The target is an SHSP domain-containing protein from Pentapetalae.

Target sequence: MDAQASSDHPQMKSAVVLRGTAKDGKPGPPIGVVDIGVAEKAYLFRVAVPGVDKESAKLKCSIGVHGRVEIQGEITDRGVLSSSSNVYRMITQQLSPTGPFSVHFNLPGPVDTRFTLANFRQDGILEVMAFKK

Starting minibinder: MSKPFELLLALLEDVDIDGMSEEEIAEKFKEKIKEKYRSYNVDVDPGIIPFEIFPGVSSSIQVGVNYDEDKNKLTIEIRNNKTGKRKEFSVRLV

Modelled complex:
Amino acid sequence: MDAQASSDHPQMKSAVVLRGTAKDGKPGPPIGVVDIGVAEKAYLFRVAVPGVDKESAKLKCSIGVHGRVEIQGEITDRGVLSSSSNVYRMITQQLSPTGPFSVHFNLPGPVDTRFTLANFRQDGILEVMAFKK
Amino acid sequence: MSKPFELLLALLEDVDIDGMSEEEIAEKFKEKIKEKYRSYNVDVDPGIIPFEIFPGVSSSIQVGVNYDEDKNKLTIEIRNNKTGKRKEFSVRLV
Repeated sequence: MDAQASSDHPQMKSAVVLRGTAKDGKPGPPIGVVDIGVAEKAYLFRVAVPGVDKESAKLKCSIGVHGRVEIQGEITDRGVLSSSSNVYRMITQQLSPTGPFSVHFNLPGPVDTRFTLANFRQDGILEVMAFKK
Repeated sequence: MSKPFELLLALLEDVDIDGMSEEEIAEKFKEKIKEKYRSYNVDVDPGIIPFEIFPGVSSSIQVGVNYDEDKNKLTIEIRNNKTGKRKEFSVRLV
């Protein structure tokens, strides 16, 4: 009889305990989740891109003058599964899949595309600021 | 309180980029960075842009700033959309 995660493998499901200031947060985001913020003169957007290799230049971000954002990238497998002589049958597979992806969304208004600031953070977040028009 | 944001604002305040080449703008930005942020060494190398942003074309000159959090370093790219030429340099924030 399966345990409570019911028709699956409940004993192999992860448990996440958030502590300190992190207890107000959530487990890491899936790929492509976006936060959008607005300030007096700028927009901020943050996109979760875990597993994207910033050194391979496989992440592109297009920002249109009317606020359309399109992001294209690729998640690469760099771990044991790609380099091991063993062939593993995955029992659970809840991490983001490898391969190409795209994300699109709109900012609340027009953008001055002459200037952008981008930060690909160590924690797998692409963070971009763009000026309002 | 973002150092990259403050730098970008400072660059926008005092430089009229219309009519200037990407090389002229780069040199002006370097001078302004040294003036505004005294005692910083401008680490001028070709720069490796860790990823690309393609802003929609709305002018002949576009400026992108890429921040490397690990090195506390900005890489500034000035793109001339009329000629396809680019100029890049890096600044290490302290």

Every structure and effect on binding below is a model's prediction, presumably a sensible guess, and none has been measured.

## Variant 1: Both strands

E52G, V63T and Y67L change binder strand residues whose backbones hydrogen-bond to the target: E52 to L59 and C61, V63 to R114 and T116, and Y67 to A118. V63 and Y67 also lean on target F115 and N119, respectively.

The combination is predicted to be very harmful, and the starting design remains the baseline. No reliable binding pose emerges. Glycine's flexibility may loosen the strand pairing, and polar threonine may suit F115 poorly.

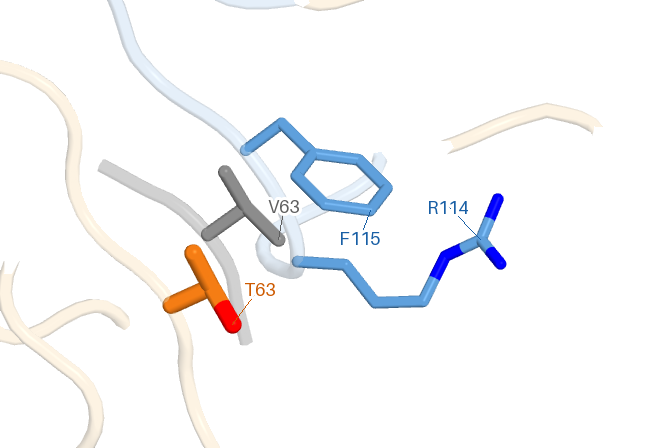
V63T beside target R114 and F115, with the old side chain gray, the new one orange and target residues blue. Throughout, dashed lines are the polar contacts of just the one model drawn; some don't hold up in repeat predictions, and the text doesn't count them.

## Variant 2: Around the first strand

Next come I49P, F51V, S59H and I61V. Binder loop residue F51 sits against target L59, A118, F120 and L126, while I49 has no steady partner. S59, in another loop, touches target R114, which I61 grazes from the second strand.

This variant far outperforms the start in silico and becomes the baseline. V51 keeps L59 and L126, the other mutated positions barely change their contacts, and binder P4 leaves target L117. Contacts alone don't explain the gain; perhaps proline and the smaller valine help the loop settle.

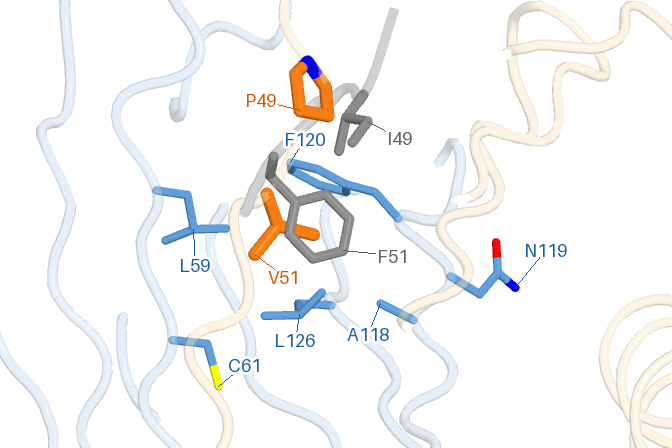
F51V and I49P with target L59, A118, F120 and L126.

## Variant 3: Acidic loop residues

D18Q, E69W and D70E alter the binder's loops. D18 and D70 form salt bridges with target R114 and K54, respectively, while E69 hydrogen-bonds to target N119, F120 and Q122.

The result underperforms badly in silico and is dropped. Both salt bridges vanish, E70 rests on Q122, and W69 only skims target N119 and R121. Losing so many polar links is the likely cost.

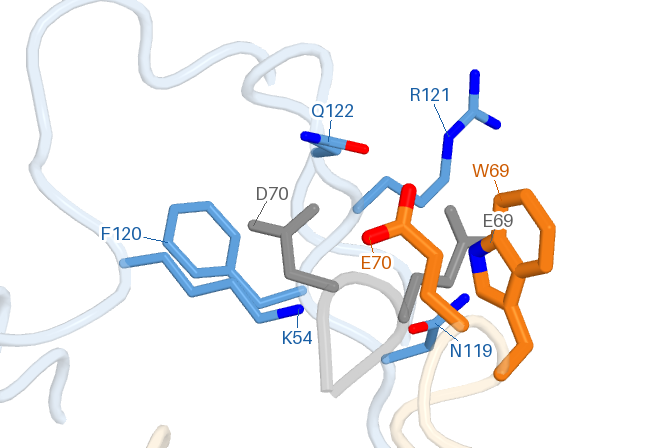
E69W and D70E near target K54 and N119 through Q122.

## Variant 4: Nonpolar replacements

This variant combines L8F, E52V, P55A and E69M. Binder helix residue L8 touches target L117, and P55 touches target T113. E52 and E69 make the hydrogen bonds already described.

The set is predicted to be harmless but no improvement, so the baseline stays. F8 spreads across target F115, L117, M129 and F131, V52 and A55 preserve the old contacts, and M69 loses the hydrogen bonds. Extra hydrophobic burial may offset that loss.

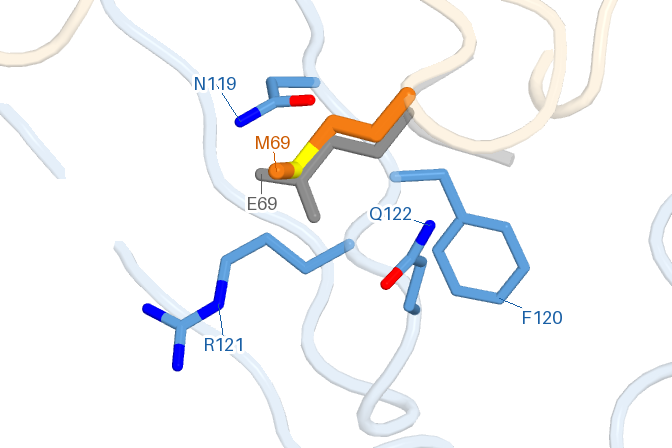
E69M beside target N119, F120, R121 and Q122.

## Variant 5: Neutral polar replacements

L8T shortens the binder side chain facing target L117, and E69Q removes the charge next to target R121.

The pair underperforms in silico and is set aside. T8 touches target F131 instead, and Q69 retains only its hydrogen bond to target N119. Here the helix probably offers too little to compensate for the loop's lost contacts.

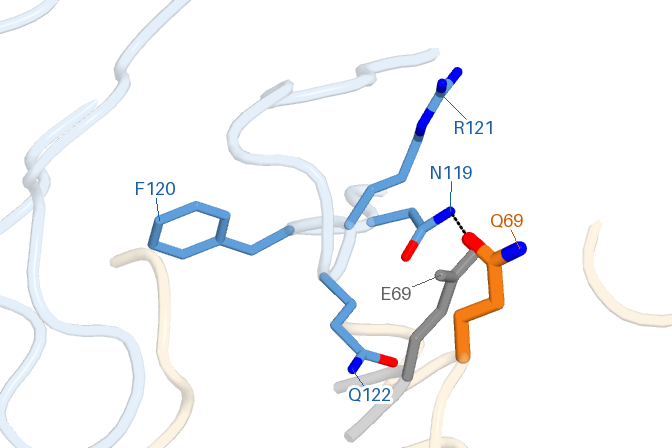
E69Q with target N119 through Q122.

## Variant 6: Helix and first strand

L12I reshapes a binder helix residue lying against target F115, L117 and F131. E52L replaces a glutamate that meets target L59 and C61 through backbone bonds alone.

Together they are predicted to be helpful, and both are carried forward. I12 keeps the same partners, while L52 adds contact with target A57 and K60. Leucine may suit the hydrocarbon stem of that lysine, though either mutation could be responsible.

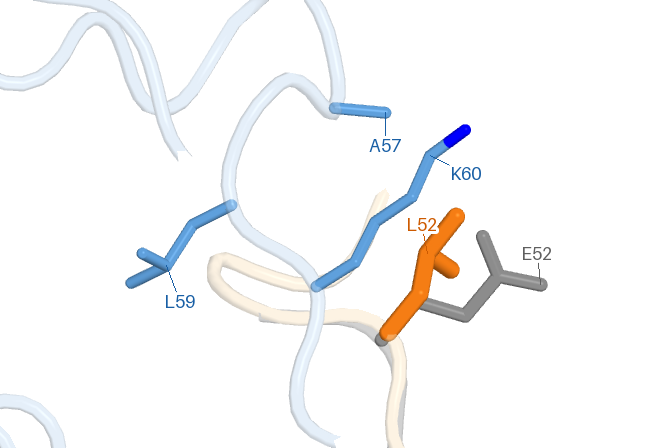
E52L beside target A57, L59 and K60.

## Variant 7: Relocating an aromatic ring

The mutations are P50S, F54E and V65F. Binder P50 touches target K54 and F120, F54 lies over target K60 and S62, and V65, in the second strand, meets target L117.

This variant outperforms the baseline in silico and replaces it. S50 and E54 keep their predecessors' partners, F65 also covers target T116, and binder D70 gains a hydrogen bond to target Q122. Glutamate plausibly complements the positive K60 while the new ring buries more surface, but neither is tested alone.

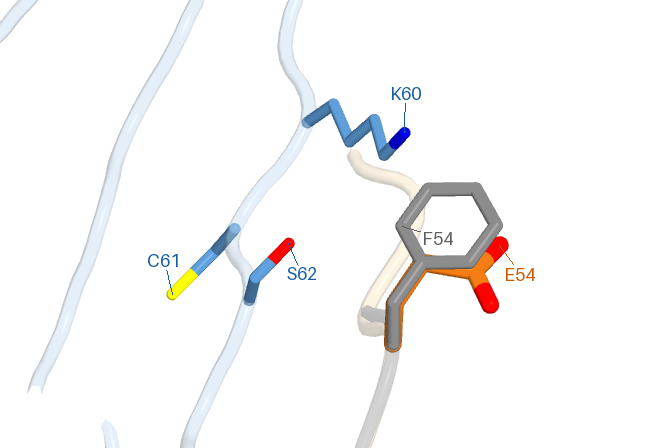
F54E beside target K60, C61 and S62.

## Variant 8: Shifting a proline

P49K, V51P, H59S and E69A all fall in binder loops. P49 grazes target K54 and A57, V51 meets target L59 and L126, H59 touches target R114, and E69 hydrogen-bonds to target N119 and Q122.

The predicted harm is large, and none is kept. K49 reaches A57, but the other new residues make only glancing contact. Binder L52 also loses its backbone bond to L59, suggesting that the neighboring proline distorts the start of the strand.

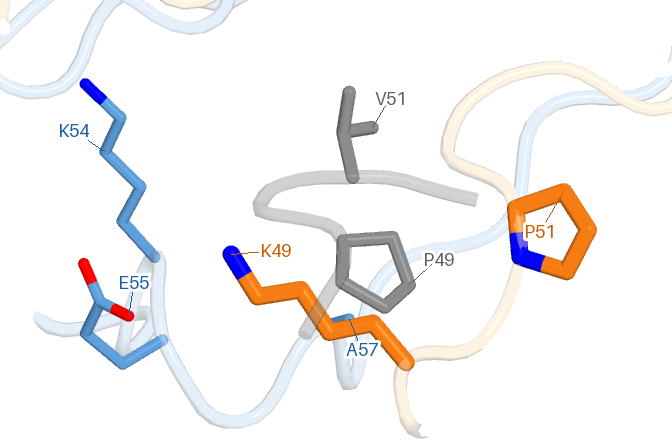
V51P and P49K near target K54, E55 and A57, with the old binder overlaid on the new pose.

## Variant 9: Backbone-paired positions

L52I and Y67N change a residue in each binder strand. L52 pairs with target L59 and C61; Y67 pairs with target A118 and rests against N119.

In silico the variant underperforms severely and is discarded. It cannot be placed on the target with confidence. Variant 1 also replaces Y67, hinting that the ring matters, but both variants change position 52 as well.

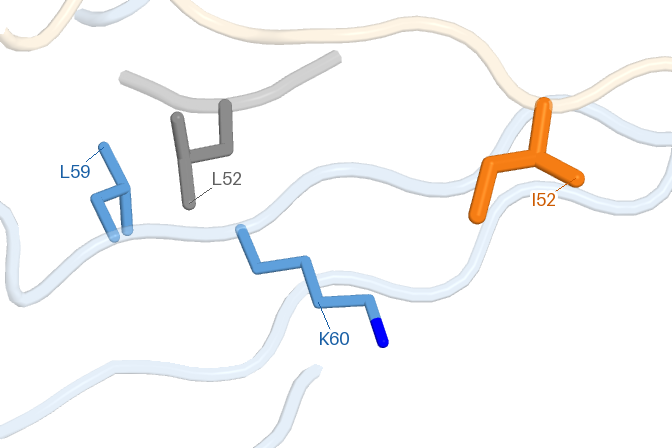
L52I near target L59 and K60, with the variant overlaid on the baseline's pose.

## Variant 10: Two glutamines

I53Q changes a binder strand residue nestled against target C61 and A118. It comes with E69Q, in the loop that hydrogen-bonds to target N119 and Q122.

The pair is predicted to be strongly harmful, leaving the baseline in place. Q53 turns toward target I63 and T113, and Q69 loses its hydrogen bonds. A polar amide probably fits poorly in isoleucine's nonpolar site, although the loop may share the blame.

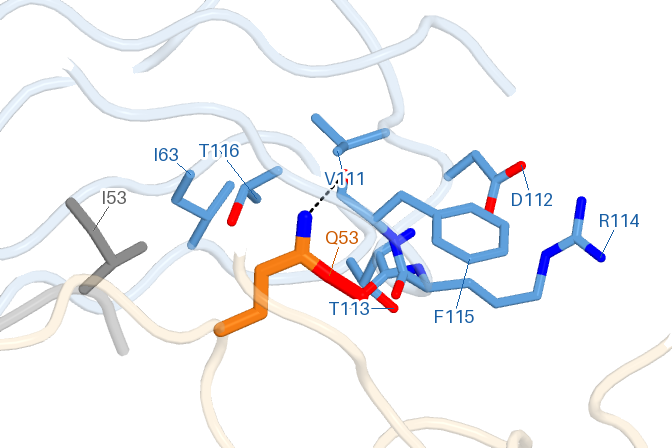
I53Q near target I63 and V111 through T116, with the old binder overlaid on the new pose.

## Variant 11: Adding positive charge

Here I53T joins G56K, V61R and E69K. Binder I53 touches target C61 and A118, G56 makes backbone bonds to target I63 and T113, V61 brushes target R114, and E69 sits beside target R121.

This variant underperforms by a wide margin in silico and is dropped. Without a dependable pose, reasons are speculative: the new positive charges may repel the target's arginines, and glycine's turn may not accommodate lysine.

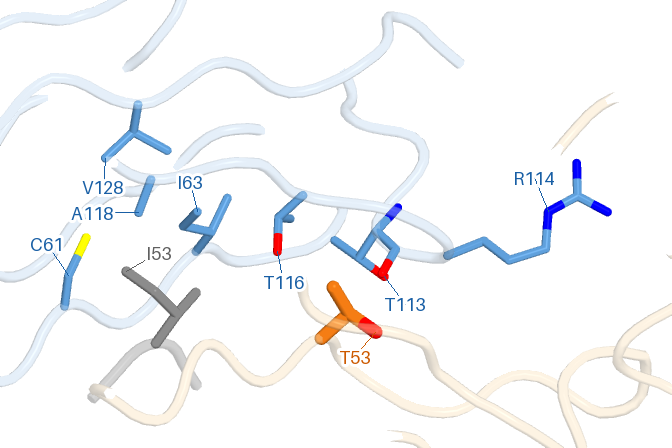
I53T near target C61, I63, A118 and V128, with the variant overlaid on the baseline's pose.

## Variant 12: Helix bulk and loop charges

F5M and L8Y alter binder helix residues covering target L117, M129 and F131. In the loops, S50K replaces a contact with target K54 and F120, and K71D reverses a charge paired with target E55.

The set is predicted to be harmful and is not kept. M5 holds its contacts, Y8 reaches more of the hydrophobic surface, and K50 takes over the E55 salt bridge as D71 disengages. Position 50 loses F120 and puts a positive charge beside K54, which may outweigh the gains.

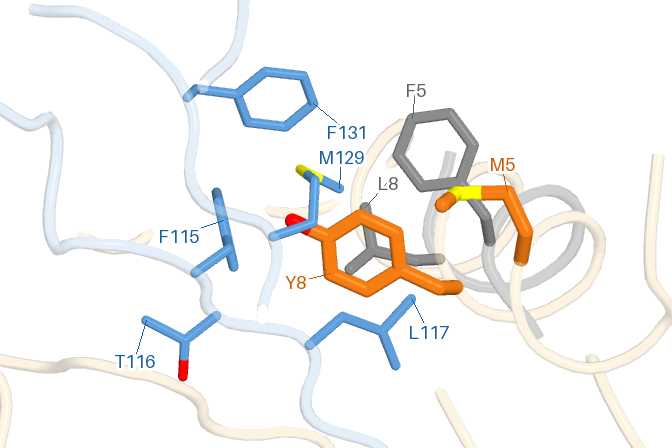
L8Y and F5M against target F115, L117, M129 and F131.

## Variant 13: Aromatics in the loops

P49F replaces the binder proline that skims target K54 and A57. E69W replaces the glutamate bonded to target N119 and Q122.

The variant heavily underperforms in silico, so the baseline stands. The binder shifts, with F49 reaching target C61, T116, A118 and V128. W69 touches target R121 and makes a backbone bond to F120. The new phenylalanine may disturb the fit by competing for the site binder I53 normally fills.

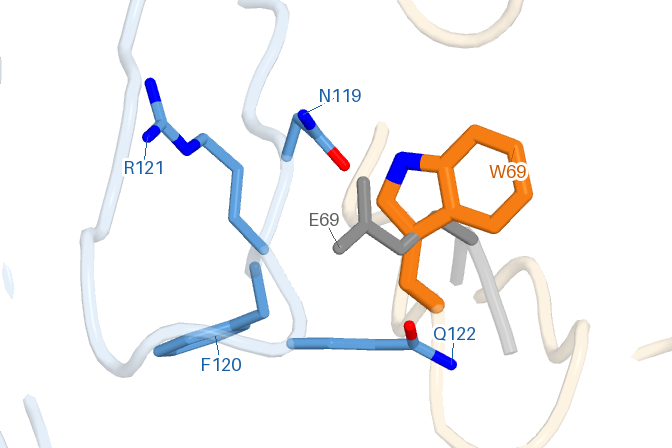
E69W beside target N119 through Q122.

## Variant 14: A tyrosine and two arginines

L52Y, S58R and H59R change the binder's first strand and the following loop. L52 pairs with target L59 and C61, S58 hydrogen-bonds to target T113, and H59 lies against target R114.

These mutations are predicted to be harmful and are left behind. Y52 loses the L59 bond, R58 finds no steady partner, and R59 sits close to the like-charged R114. Repulsion and frayed strand pairing are both plausible causes.

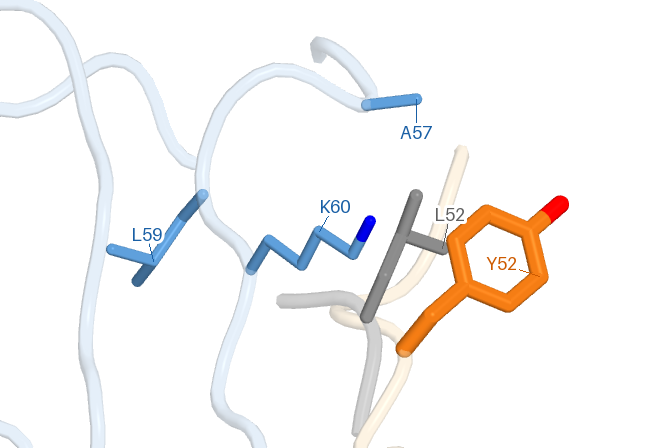
L52Y beside target A57, L59 and K60.

## Variant 15: Helix, loop and strand

This variant carries L8M, S50D, V51A and E54I. Binder L8 touches target F131, S50 meets target K54 and F120, V51 meets target L59 and L126, and E54 covers target K60 and S62.

It underperforms in silico and is dropped. M8 broadens its contacts and I54 preserves the old ones, but D50 only grazes K54 and A51 loses steady contact. Alanine is probably too short to reach the target's leucines.

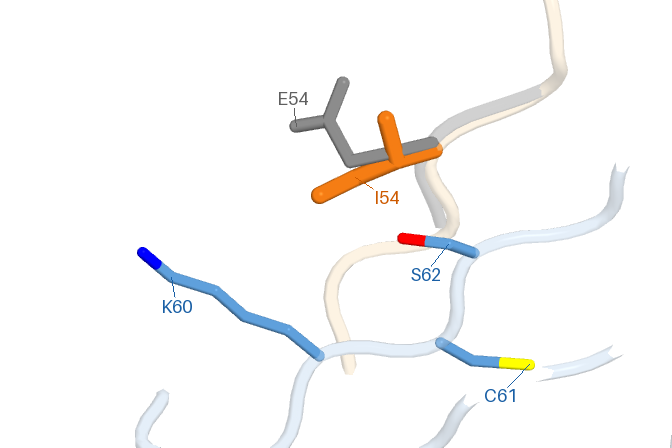
E54I beside target K60, C61 and S62.

## Variant 16: Amides on the strand

L52Q and E54N change binder residues paired with the target strand from L59 to I63. They come with F5Y, facing target L117 and M129, and H59P, beside target R114.

The predicted effect is harmful, and the baseline holds. Strand pairing survives and Y5 adds target F131, but N54 no longer covers target K60 and S62. Binder G56 and S58 lose their hydrogen bonds to target T113, possibly because proline reshapes their loop.

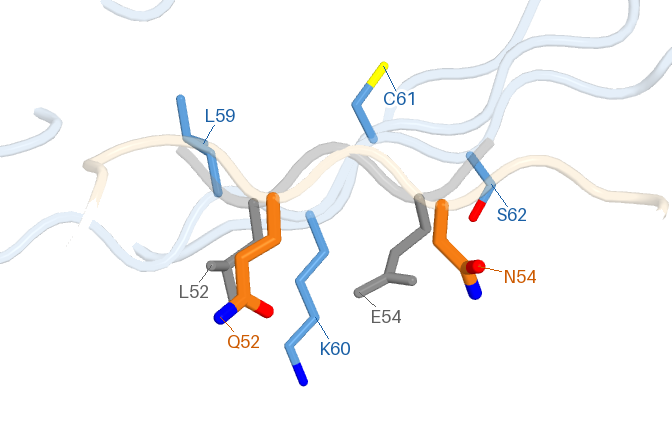
E54N and L52Q along target L59 through S62.

## Variant 17: Smaller helix residues

F5L and L9V trim the binder helix, where F5 touches target L117 and M129 and L9 just reaches target F131.

The pair is predicted to be harmless, with no gain, and is not adopted. L5 keeps only L117, and V9 has no steady contact. This suggests that the lost contacts contribute little.

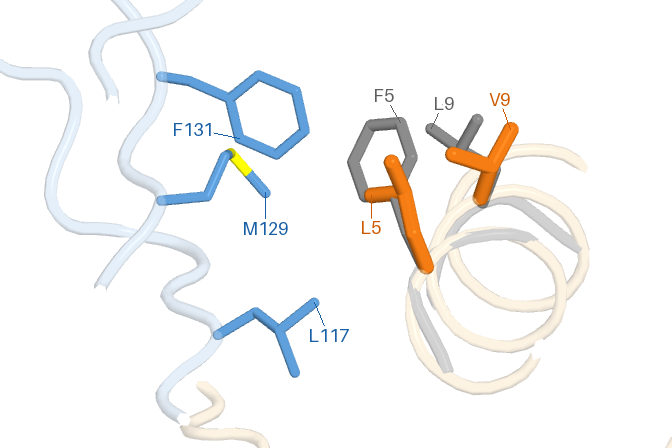
F5L and L9V near target L117, M129 and F131.

## Variant 18: A reversion and a histidine

I12L restores the binder's original leucine opposite target F115 and F131. Q62H replaces a strand residue that hydrogen-bonds to the backbone of target T113 and touches R114.

The variant underperforms in silico and is not kept. L12 loses F131, while H62 keeps R114 but bonds to target T116 instead of T113. Either change could account for the decline.

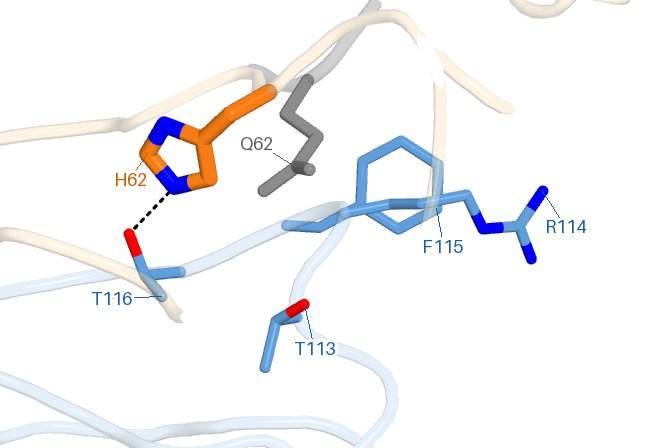
Q62H beside target T113 through T116.

## What this target wants

The best design is variant 7, which far outperforms the start in silico. It carries L12I, I49P, P50S, F51V, E52L, F54E, S59H, I61V and V65F.

Final sequence: MSKPFELLLALIEDVDIDGMSEEEIAEKFKEKIKEKYRSYNVDVDPGIPSVLIEPGVSHSVQVGFNYDEDKNKLTIEIRNNKTGKRKEFSVRLV

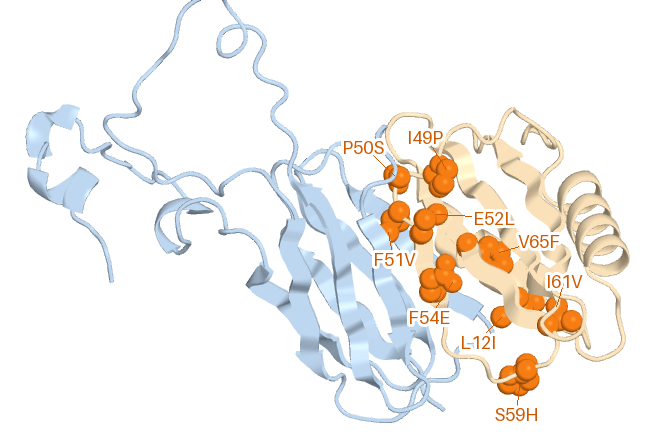
The final complex, with the target pale blue, the binder pale orange and side chains that differ from the start as orange spheres.

The predictions favor a binder that pairs with two target strand edges: binder residues 52 to 56 along target L59 to I63, and 63 to 67 along target R114 to A118. Compact hydrophobic side chains suit binder positions 51 and 53, while the best design puts leucine at 52, glutamate at 54 and aromatics at 65 and 67. Its helix covers target F115, L117 and F131, with isoleucine at 12 and some freedom among nonpolar residues at 5, 8 and 9.

Around this core, the predictions favor polar partners: binder S58 and Q62 for target T113, E69 for target N119 and Q122, and D70 and K71 for target K54 and E55, respectively. Variants replacing E69 underperform, except the one carrying methionine.

The predictions disfavor variants with polar residues at binder position 53, proline or alanine at 51, a bulky ring at 49, no ring at 67, or positive charge near target R114. Because the mutations always come in groups, each of these preferences remains an inference.